# Substitutions in a nanobody against RutF

The target was the FMN reductase (NADH) RutF from Ancylobacter novellus.

Target sequence: MARSAPLDETNSGAAKAPAISREQYRDAMARLGAAVTIVTTDGPGGRAGFTASAVCSVTDSPPTLLVCLNKSSSAAHAVHANGVVCVNTLAAGHEALSNLFGGRTPPEERFAAGQWHTSATGAPILVGAVVAFDCRIVKTVEVGTHDVLFCEVVGLAEGGGREGLIYFSRRYHAVAGTPEG

Starting nanobody, numbered sequentially along the chain: EVQLLESGGGEVQPGGSLRLSCAASGFTAEYYVESWYRQAPGKQREWVSTIQSGGTTFYAESVKGRFTISRDNAKNTLYLQMSSLRAEDTAVYYCAKATITRGPSDGTLRRGVYWGQGTLVTVKP

The two are predicted to dock like this:
């Protein structure tokens, strides 16, 4: 074994895999199919919402999910100041609403395009969602341009939507489902 | 009943510092978020800063680097340390607390939102 040779770090570091560009990463992530949601909030910071597909179950003890929030989002300060979110899982037919909440449309216009009622935490629940998770934010971790919100689920609402909405390859796809007991 | 009492306002020269306090009484919620808001004459109330129960803090762009929100849990008191004050910081400052509690008999969630009466900060021109 041995020896040595003075190391040649260049074979691993200098043979640089090209840095992954933002565009390459976004293109790759577009092929990670995900449920589409609208994350909403209300409270002293005002009513706001944004489209999100970066939502993941963390644990069921206690029931906890995470949501990734762009810090530059117009909704960011309201989310942080309110401390609550409702994660509204979208159904087939919600494509236009998803685009509104994912774009630059003013909040009043976004909310006017759907029908909403109020959760126990005060967050808007979308009428017709597949399921809505009513949450309180219990931990936030900053990563680059985003805050990862760890959200304890304190209530559930079923909105009657029967087909799930998935985003894959930059397109919406309806997925039929029948509840299994 | 939850009550919030602000103090620490006053007149200060540009570049000066003040520390605002918000003492809470009657508070028993397990979950809460605390914030400072301000309202300048003739303007709408605007968000300044928030501290969540886990300790994470957030600030409006206009105050980042100059204001620090903190909480003393033992004293049940929220603070806003303000430095490098400018004329545009003149406003009535309000603390707010948003809570989620479960009802003792039925376990239903209740959201509470509480506001203090405000304390005036004047930064001389």
């Amino acid at each position: 074994m041995a020896r040595s040779a003075p190391l040649d770090e260049t074979n691993s570091g200098a043979a640089k895999a090209p840095a992954i560009s933002r565009e390459q990463y976004r293109d790759a992530m577009a092929r990670l199919g995900a449920a589409v949601t609208i994350v909403t909030t209300d409270g002293p910071g005002g009513r706001a919402g944004f489209t999100a597909s970066a939502v993941c179950s963390v644990t069921d003890s206690p029931p906890t999910l995470l949501v990734c929030l762009n810090k530059s989002s117009s909704a960011a300060h309201a989310v942080h100041a309110n401390g609550v979110v409702c994660v509204n899982t979208l159904a087939a037919g919600h494509e236009a609403l998803s685009n509104l909440f994912g774009g630059r449309t003013p909040p009043e216009e976004r909310f006017a395009a759907g029908q909403w009622h109020t959760s126990a935490t005060g967050a808007p629940i979308l009428v017709g969602a597949v399921v809505a998770f009513d949450c309180r934010i219990v931990k936030t971790v900053e990563v680059g341009t985003h805050d990862v919100l760890f959200c304890e689920v304190v209530g559930l609402a079923e909105g009657g939507g029967r087909e799930g909405l998935i985003y894959f390859s930059r397109r919406y796809h309806a997925v039929a489902g029948t509840p299994e007991g | 009943e939850v009550q919030l009492l602000e103090s620490g306002g006053g007149e200060v020269q540009p570049g000066g510092s003040l520390r605002l306090s918000c003492a809470a009484s009657g508070f028993t919620a397990e979950y809460y978020v605390e914030s400072w808001y301000r309202q300048a004459p003739g303007k709408q109330r605007e968000w300044v800063s928030t501290i969540q129960s886990g300790g994470t803090t957030f600030y409006a762009e206009s105050v980042k680097g100059r204001f620090t929100i903190s909480r003393d849990n033992a004293k049940n008191t929220l603070y806003l340390q303000m430095s490098s004050l400018r004329a545009e910081d003149t406003a009535v400052y309000y603390c707010a607390k948003a809570t989620i509690t479960r009802g003792p008999s039925d376990g239903t969630l209740r959201r509470g939102v509480y506001w203090g009466q405000g304390t005036l900060v004047t930064v001389k021109p």

Every structure and outcome here came from computation, not from measurement.

## p.Phe58Leu + p.Ile100Leu

I'd call this first pair neutral for predicted binding. In the binder's CDR2, Phe58 had rested against target His80 and Thr140, and the smaller leucine reached only His80. In CDR3, Leu100 kept isoleucine's contacts with target Thr121 and Arg136 but lost Val84. The starting design remained the parent, meaning the best design so far.

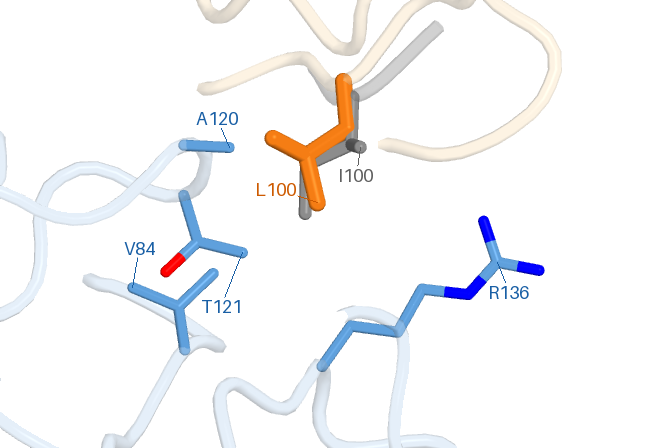
Here is p.Ile100Leu, with the old side chain gray, the new one orange, and target Val84, Thr121 and Arg136 blue. Only one of the repeated predictions is pictured each time, with dashes for its possible hydrogen bonds; only those that persist from model to model count as bonds in the text.

## p.Thr56Asn

With p.Thr56Asn, the binder was predicted to hold the target more firmly. Threonine in this CDR2 position had only grazed Thr140, on a target strand. Asparagine lay against that residue and hydrogen-bonded to its backbone, probably because its amide reached farther. Binder Tyr31 lost two hydrogen bonds and binder Arg102 gained one. This mutant became the parent.

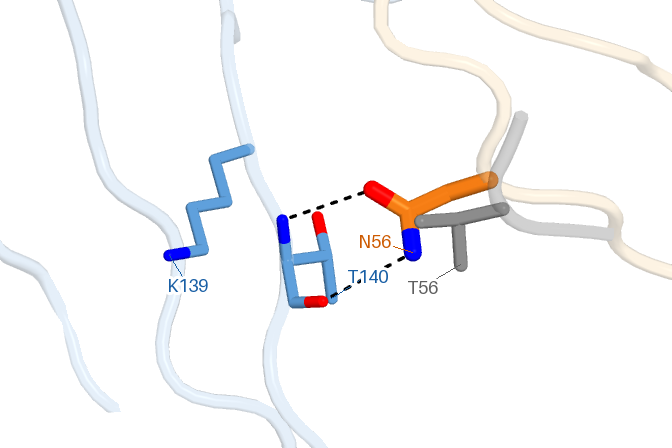
This is p.Thr56Asn beside target Lys139 and Thr140.

## p.Asn56Lys + p.Arg111Ser

Once these substitutions were made, predicted recognition deteriorated sharply. In the parent, Asn56 had bonded to the backbone of target Thr140, and Arg111 in CDR3 to that of target Thr121. The mutant could not be placed reliably, so I had no new contacts to interpret and no way to divide the blame.

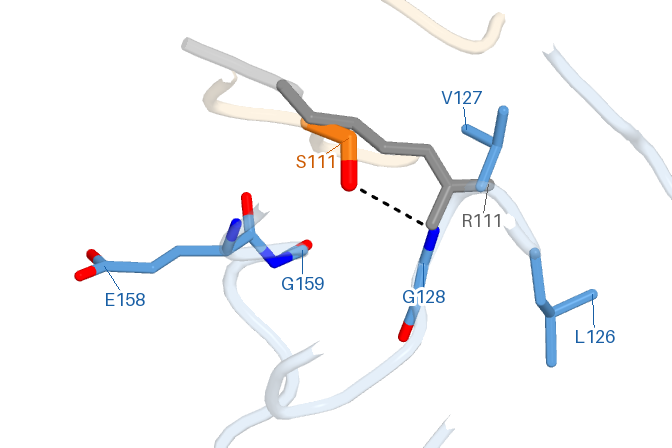
For p.Arg111Ser, the parent is overlaid on the new pose near target Leu126, Val127 and Glu158.

## p.Gln52His + p.Ala98Leu

When this pair entered the parent, modelled binding improved. His52 in CDR2 preserved glutamine's hydrogen bond to the backbone of target His80 and added packing against Ile137. In CDR3, Ala98 had lacked a steady partner, whereas leucine brushed target Pro44, Asn82 and Val84. Binder Tyr31 also recovered its hydrogen bonds. Either substitution might have tightened the fit, and both were carried forward.

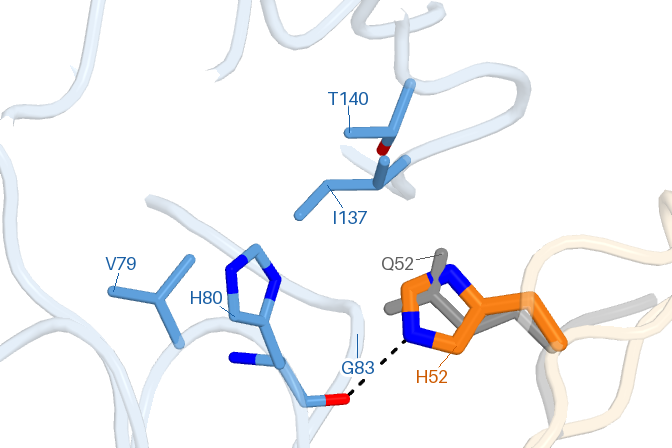
We see p.Gln52His among target His80, Ile137 and Thr140.

## p.Phe58Thr + p.Arg111Ser

I'd call this mutant a heavy loser for predicted binding. It gave up the aromatic ring that had covered target His80 and Thr140, along with the arginine lying across target Thr121 and Gly122. No dependable pose emerged. Having now seen Ser111 in two collapses, I suspected it, though neither mutant isolated it.

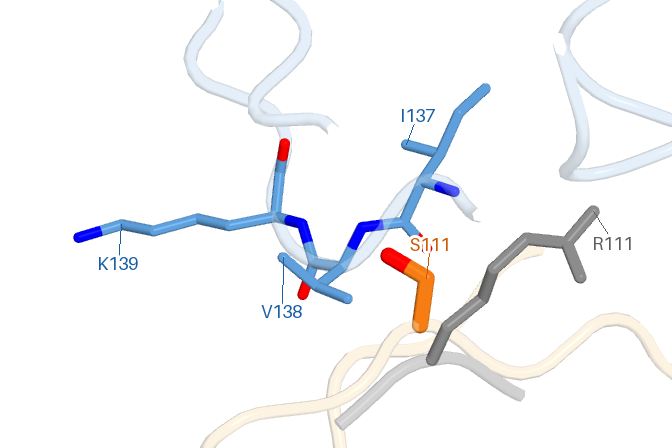
This overlay of the parent on the new pose shows p.Arg111Ser near target Ile137, Val138 and Lys139.

## p.Asn56Gln + p.Ile100Asn

With these two amides, the modelled binder held the target less firmly. Gln56, one carbon longer than asparagine, lost the backbone bond to target Thr140 and merely skimmed the strand. Polar Asn100 kept target Thr121 and bonded to Arg136 through its own backbone, but gave up the nonpolar contact with Val84. Either loss could have mattered.

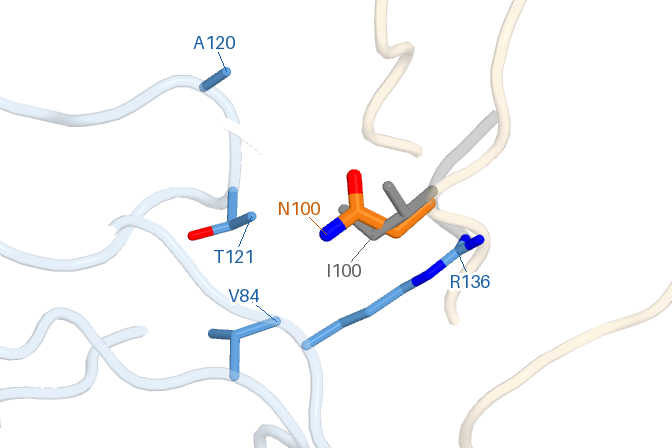
Here p.Ile100Asn appears with target Val84, Thr121 and Arg136.

## p.Gly54Asp + p.Arg111Lys

After this pair was introduced, computed recognition deteriorated. Gly54 in CDR2 had hardly met the target, while aspartate contacted target Lys139 and bonded to the Thr140 backbone. Lys111 retained the positive charge and the packing against target Thr121 and Gly122, but not arginine's backbone bond. That suggested charge alone was insufficient, although Asp54 might have carried its own cost.

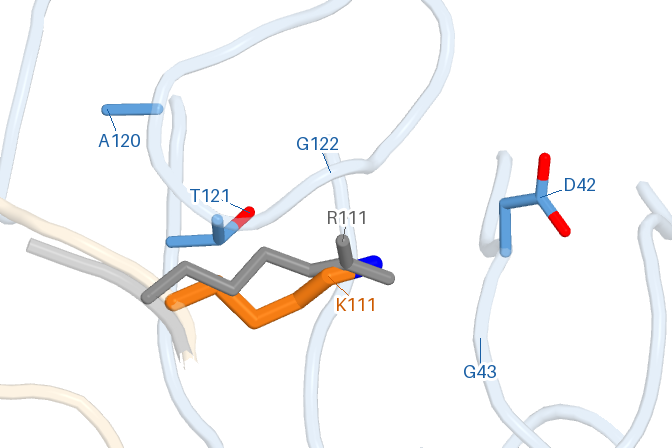
This is p.Arg111Lys beside target Asp42, Thr121 and Gly122.

## p.Asn56Ser + p.Thr108Arg

When these went into the parent, predicted binding held steady. The short Ser56 lost the bond to target Thr140 and scarcely reached it, and CDR3 position 108 had no lasting contact before or after. So that bond seemed dispensable, at least in this combination. The parent stayed as it was.

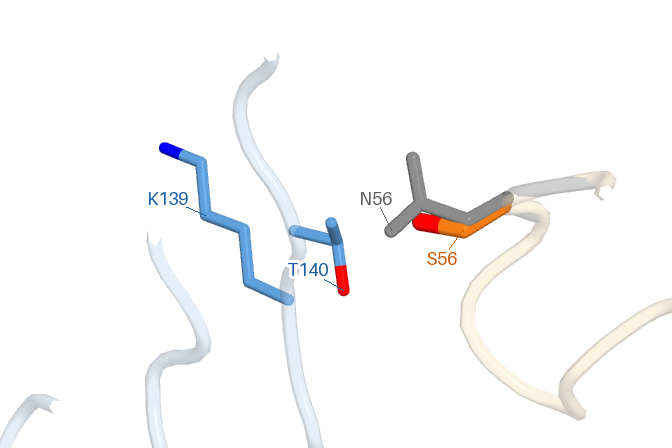
We see p.Asn56Ser with target Lys139 and Thr140.

## p.Ser35Phe

I'd call p.Ser35Phe a major loser for predicted binding. The small CDR1 serine had sat just within reach of Ala81, on a target helix. Phenylalanine met target Pro44 instead, and neighbouring CDR1 contacts rearranged, with Tyr31 losing its bonds to target Gly83 and Ile137. My reading was that the ring needed more room than this site offered.

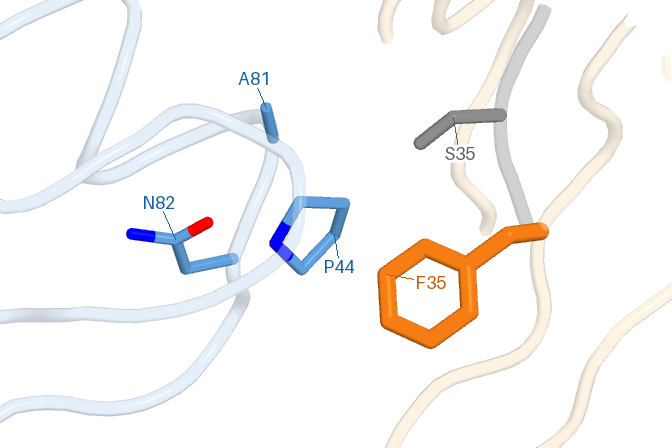
Here is p.Ser35Phe among target Pro44, Ala81 and Asn82.

## p.Asn56Tyr + p.Arg111Leu

With this pair, the binder's predicted hold loosened. Tyr56 leaned on target Lys139 and Thr140, and Leu111 still touched target Thr121 but left Gly122. Both positions lost their hydrogen bonds to the target backbone, and packing apparently did not make up the difference.

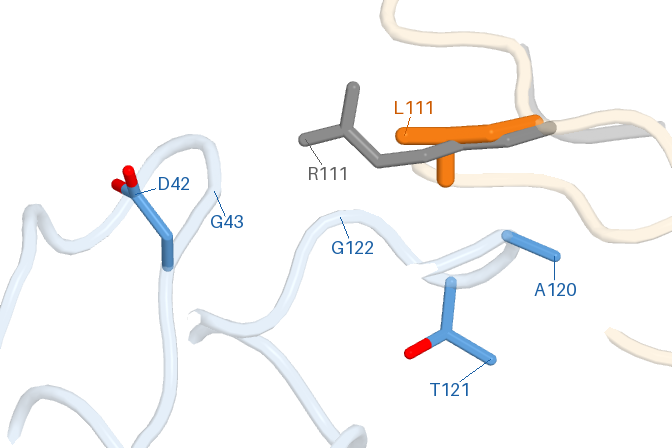
This view shows p.Arg111Leu near target Ala120, Thr121 and Gly122.

## p.Val33Leu

Once p.Val33Leu was made, modelled recognition deteriorated severely. Val33 in CDR1 had nestled against target Asn82. Leucine contacted target His80 instead, and the whole binder adopted a different pose. Both side chains are nonpolar, so size and branching probably made the difference.

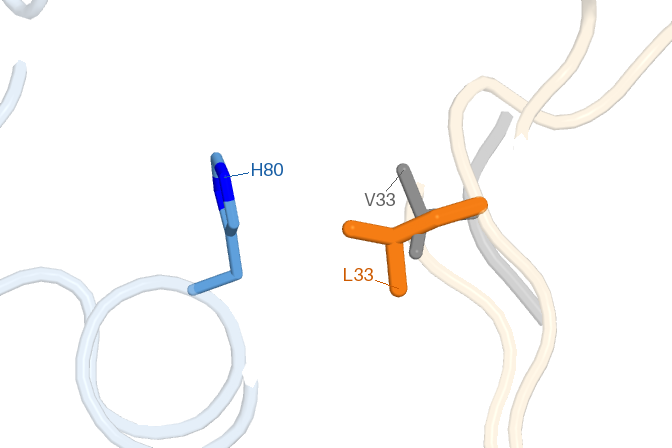
For p.Val33Leu, the parent is superimposed on the new pose beside target His80.

## p.Arg111Ile

When p.Arg111Ile was introduced alone, predicted binding declined steeply, leaving no trustworthy pose. Here we had the arginine's importance in isolation. Isoleucine's side chain could not hydrogen-bond to the backbone of target Thr121, and its short, branched shape may also have fitted poorly over Thr121 and Gly122.

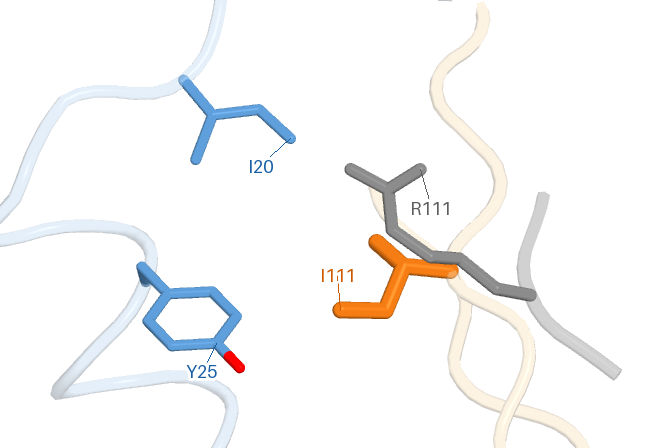
With the parent laid onto the new pose, p.Arg111Ile appears near target Ile20 and Tyr25.

## p.Leu98Arg + p.Ile100Leu

I'd call this mutant neutral for computed binding. Where Leu98 had made only light contacts, arginine pressed against target Pro44 and bonded to the Asn82 backbone. Leu100 exchanged target Val84 for Arg136. Meanwhile, binder Arg111 moved its backbone bonding from target Thr121 to Ser119 and Ala120, which hinted that its exact partner in that loop could vary. Neither substitution was kept.

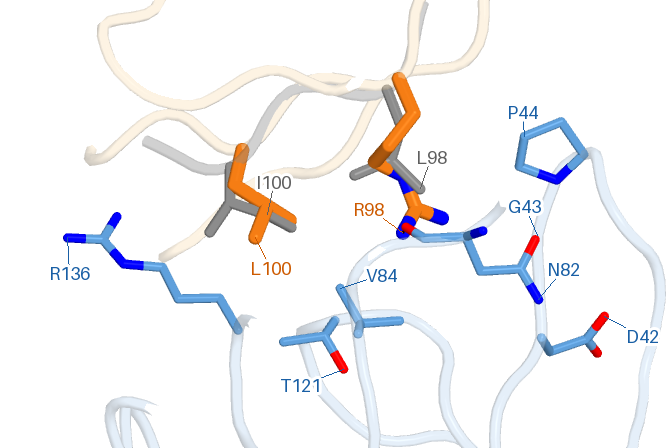
Here are p.Leu98Arg + p.Ile100Leu with target Pro44, Asn82, Val84, Thr121 and Arg136.

## p.Leu109Phe

With p.Leu109Phe, the binder was predicted to hold on about as firmly. This CDR3 leucine had touched target Ala120 and Val154. Phenylalanine kept Val154 and swapped Ala120 for Arg136, apparently an even trade, and leucine stayed.

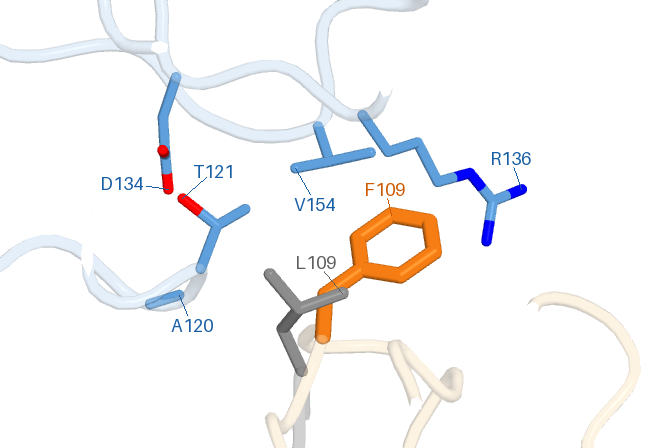
We see p.Leu109Phe beside target Ala120, Arg136 and Val154.

## p.Leu109Met

After p.Leu109Met, predicted recognition continued essentially unaltered, as did the parent. Flexible methionine lost target Ala120 but still reached Val154. All three hydrophobic side chains tried here shared that contact, which may have been all the position needed.

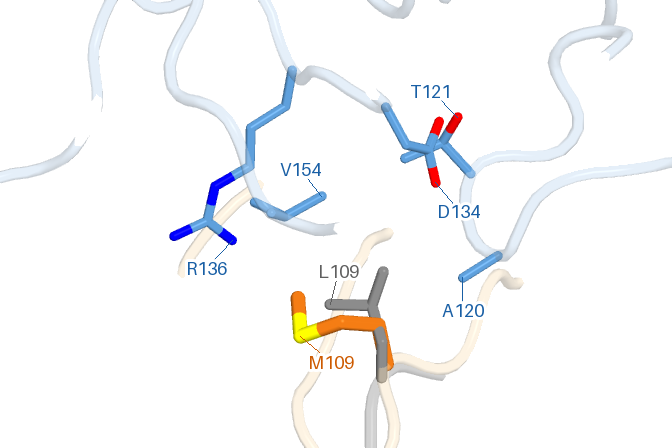
This is p.Leu109Met beside target Ala120, Arg136 and Val154.

## p.Leu98Phe + p.Arg102Trp

When these aromatics were introduced, modelled binding held steady. Phe98 turned leucine's glancing contacts with target Pro44, Asn82 and Val84 into fuller packing. Trp102, also in CDR3, rested on target Val154, where arginine had bonded to the backbone. Several contacts elsewhere slipped, perhaps offsetting any gain, and the pair was not retained.

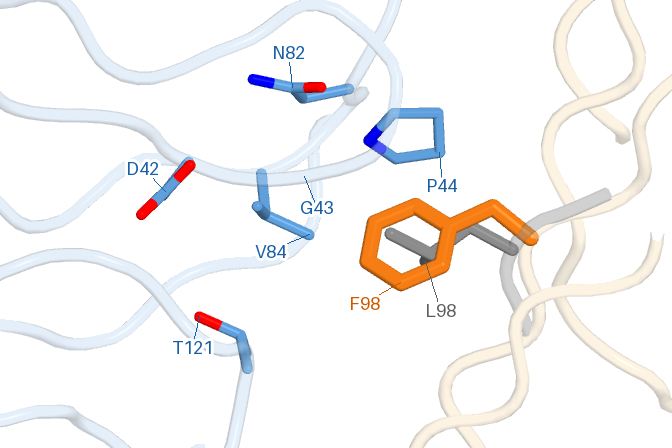
Here p.Leu98Phe sits among target Pro44, Asn82 and Val84.

## p.Ser35Trp + p.Arg102Val

I'd call this pair a loser for predicted binding, by a wide margin. Unlike serine, Trp35 reached target Pro44 and bonded to the Ala81 backbone, but the pose shifted and binder Tyr31 lost its hydrogen bonds. Val102 lost hold of target Val154. The resemblance to the Phe35 mutant suggested crowding again, though valine might have contributed.

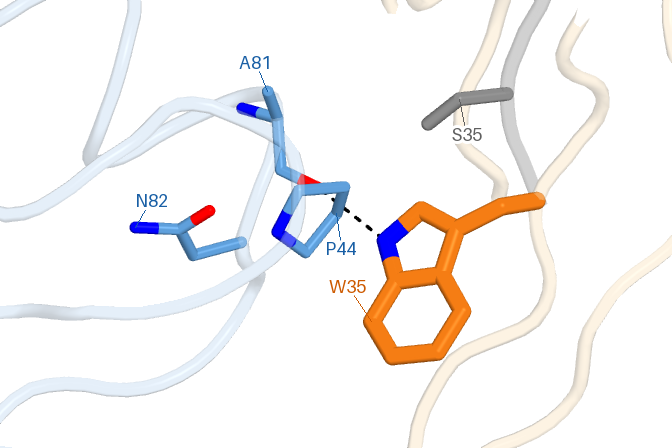
This view shows p.Ser35Trp with target Pro44, Ala81 and Asn82.

## p.Ser53Gln + p.Ile100Leu

With these substitutions, the binder was predicted to hold the target more firmly, and it became the parent. CDR2 position 53 had no steady contact in either form. Leu100 kept target Thr121 and traded Val84 for Arg136, but it had also appeared in two neutral pairs. The contacts did not explain the gain, and I could credit neither substitution alone.

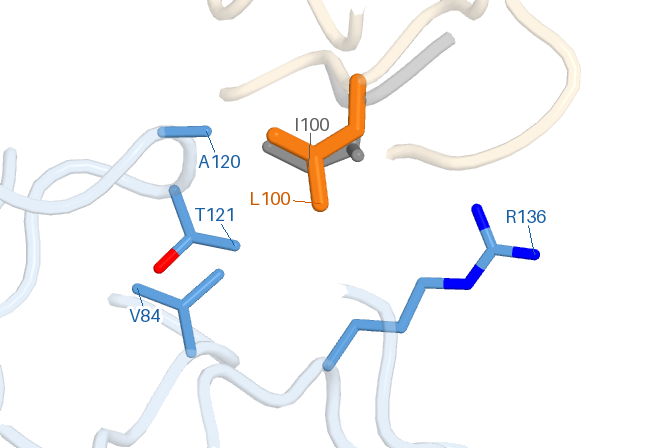
We see p.Ile100Leu among target Val84, Thr121 and Arg136.

## p.Ala29Ser

Once p.Ala29Ser was made, computed recognition stayed much the same. Neither residue at this CDR1 position engaged the target steadily, so the added hydroxyl presumably had little to offer. Binder Leu98 lost contact with target Pro44 at no evident cost, and alanine remained.

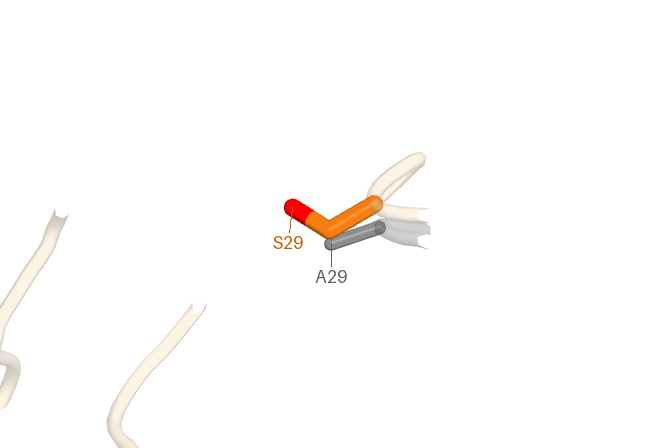
Here is p.Ala29Ser, with no target residue close enough to draw.

## The resulting design and what RutF wanted

The best design carried p.Gln52His + p.Ser53Gln + p.Thr56Asn + p.Ala98Leu + p.Ile100Leu. Its predicted binding was far better than the start's, and its interface was modelled with confidence.

Final sequence: EVQLLESGGGEVQPGGSLRLSCAASGFTAEYYVESWYRQAPGKQREWVSTIHQGGNTFYAESVKGRFTISRDNAKNTLYLQMSSLRAEDTAVYYCAKLTLTRGPSDGTLRRGVYWGQGTLVTVKP

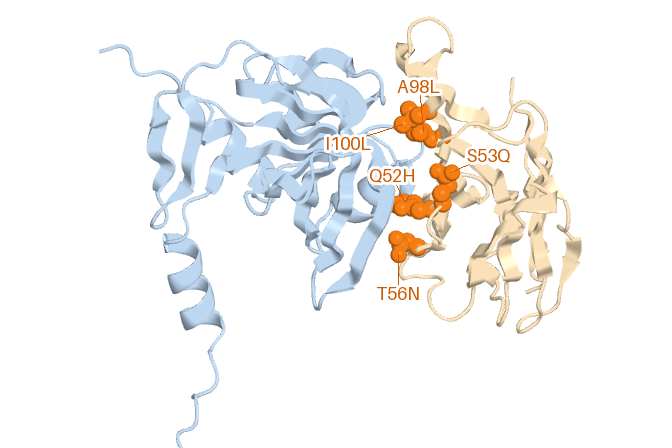
The whole complex shows the target in pale blue and the binder in pale orange, with side chains changed from the start as orange spheres.

So what did the predictions favor? In CDR2, they favored His52 and Asn56 bonding to the target backbone at His80 and Thr140, with Phe58 spanning both residues. Only asparagine's benefit was shown on its own. Binder Tyr31 bonded to the backbone of target Gly83 and Ile137, while framework Tyr37 and Trp115 gathered around target Pro44, and framework Trp47 lay against the helix at target His77 and Ala81.

In CDR3, the predictions favored arginine at 111, long enough to lie along the target's Thr121 loop and able to bond to its backbone. Leucines at binder positions 98, 100 and 109 supplied packing, and other hydrophobic side chains were tolerated there.

What they disfavored was replacing binder Arg111, putting a large aromatic at Ser35, or lengthening Val33 to leucine. At those two CDR1 positions, keeping the side chain small appeared to matter more than gaining a contact.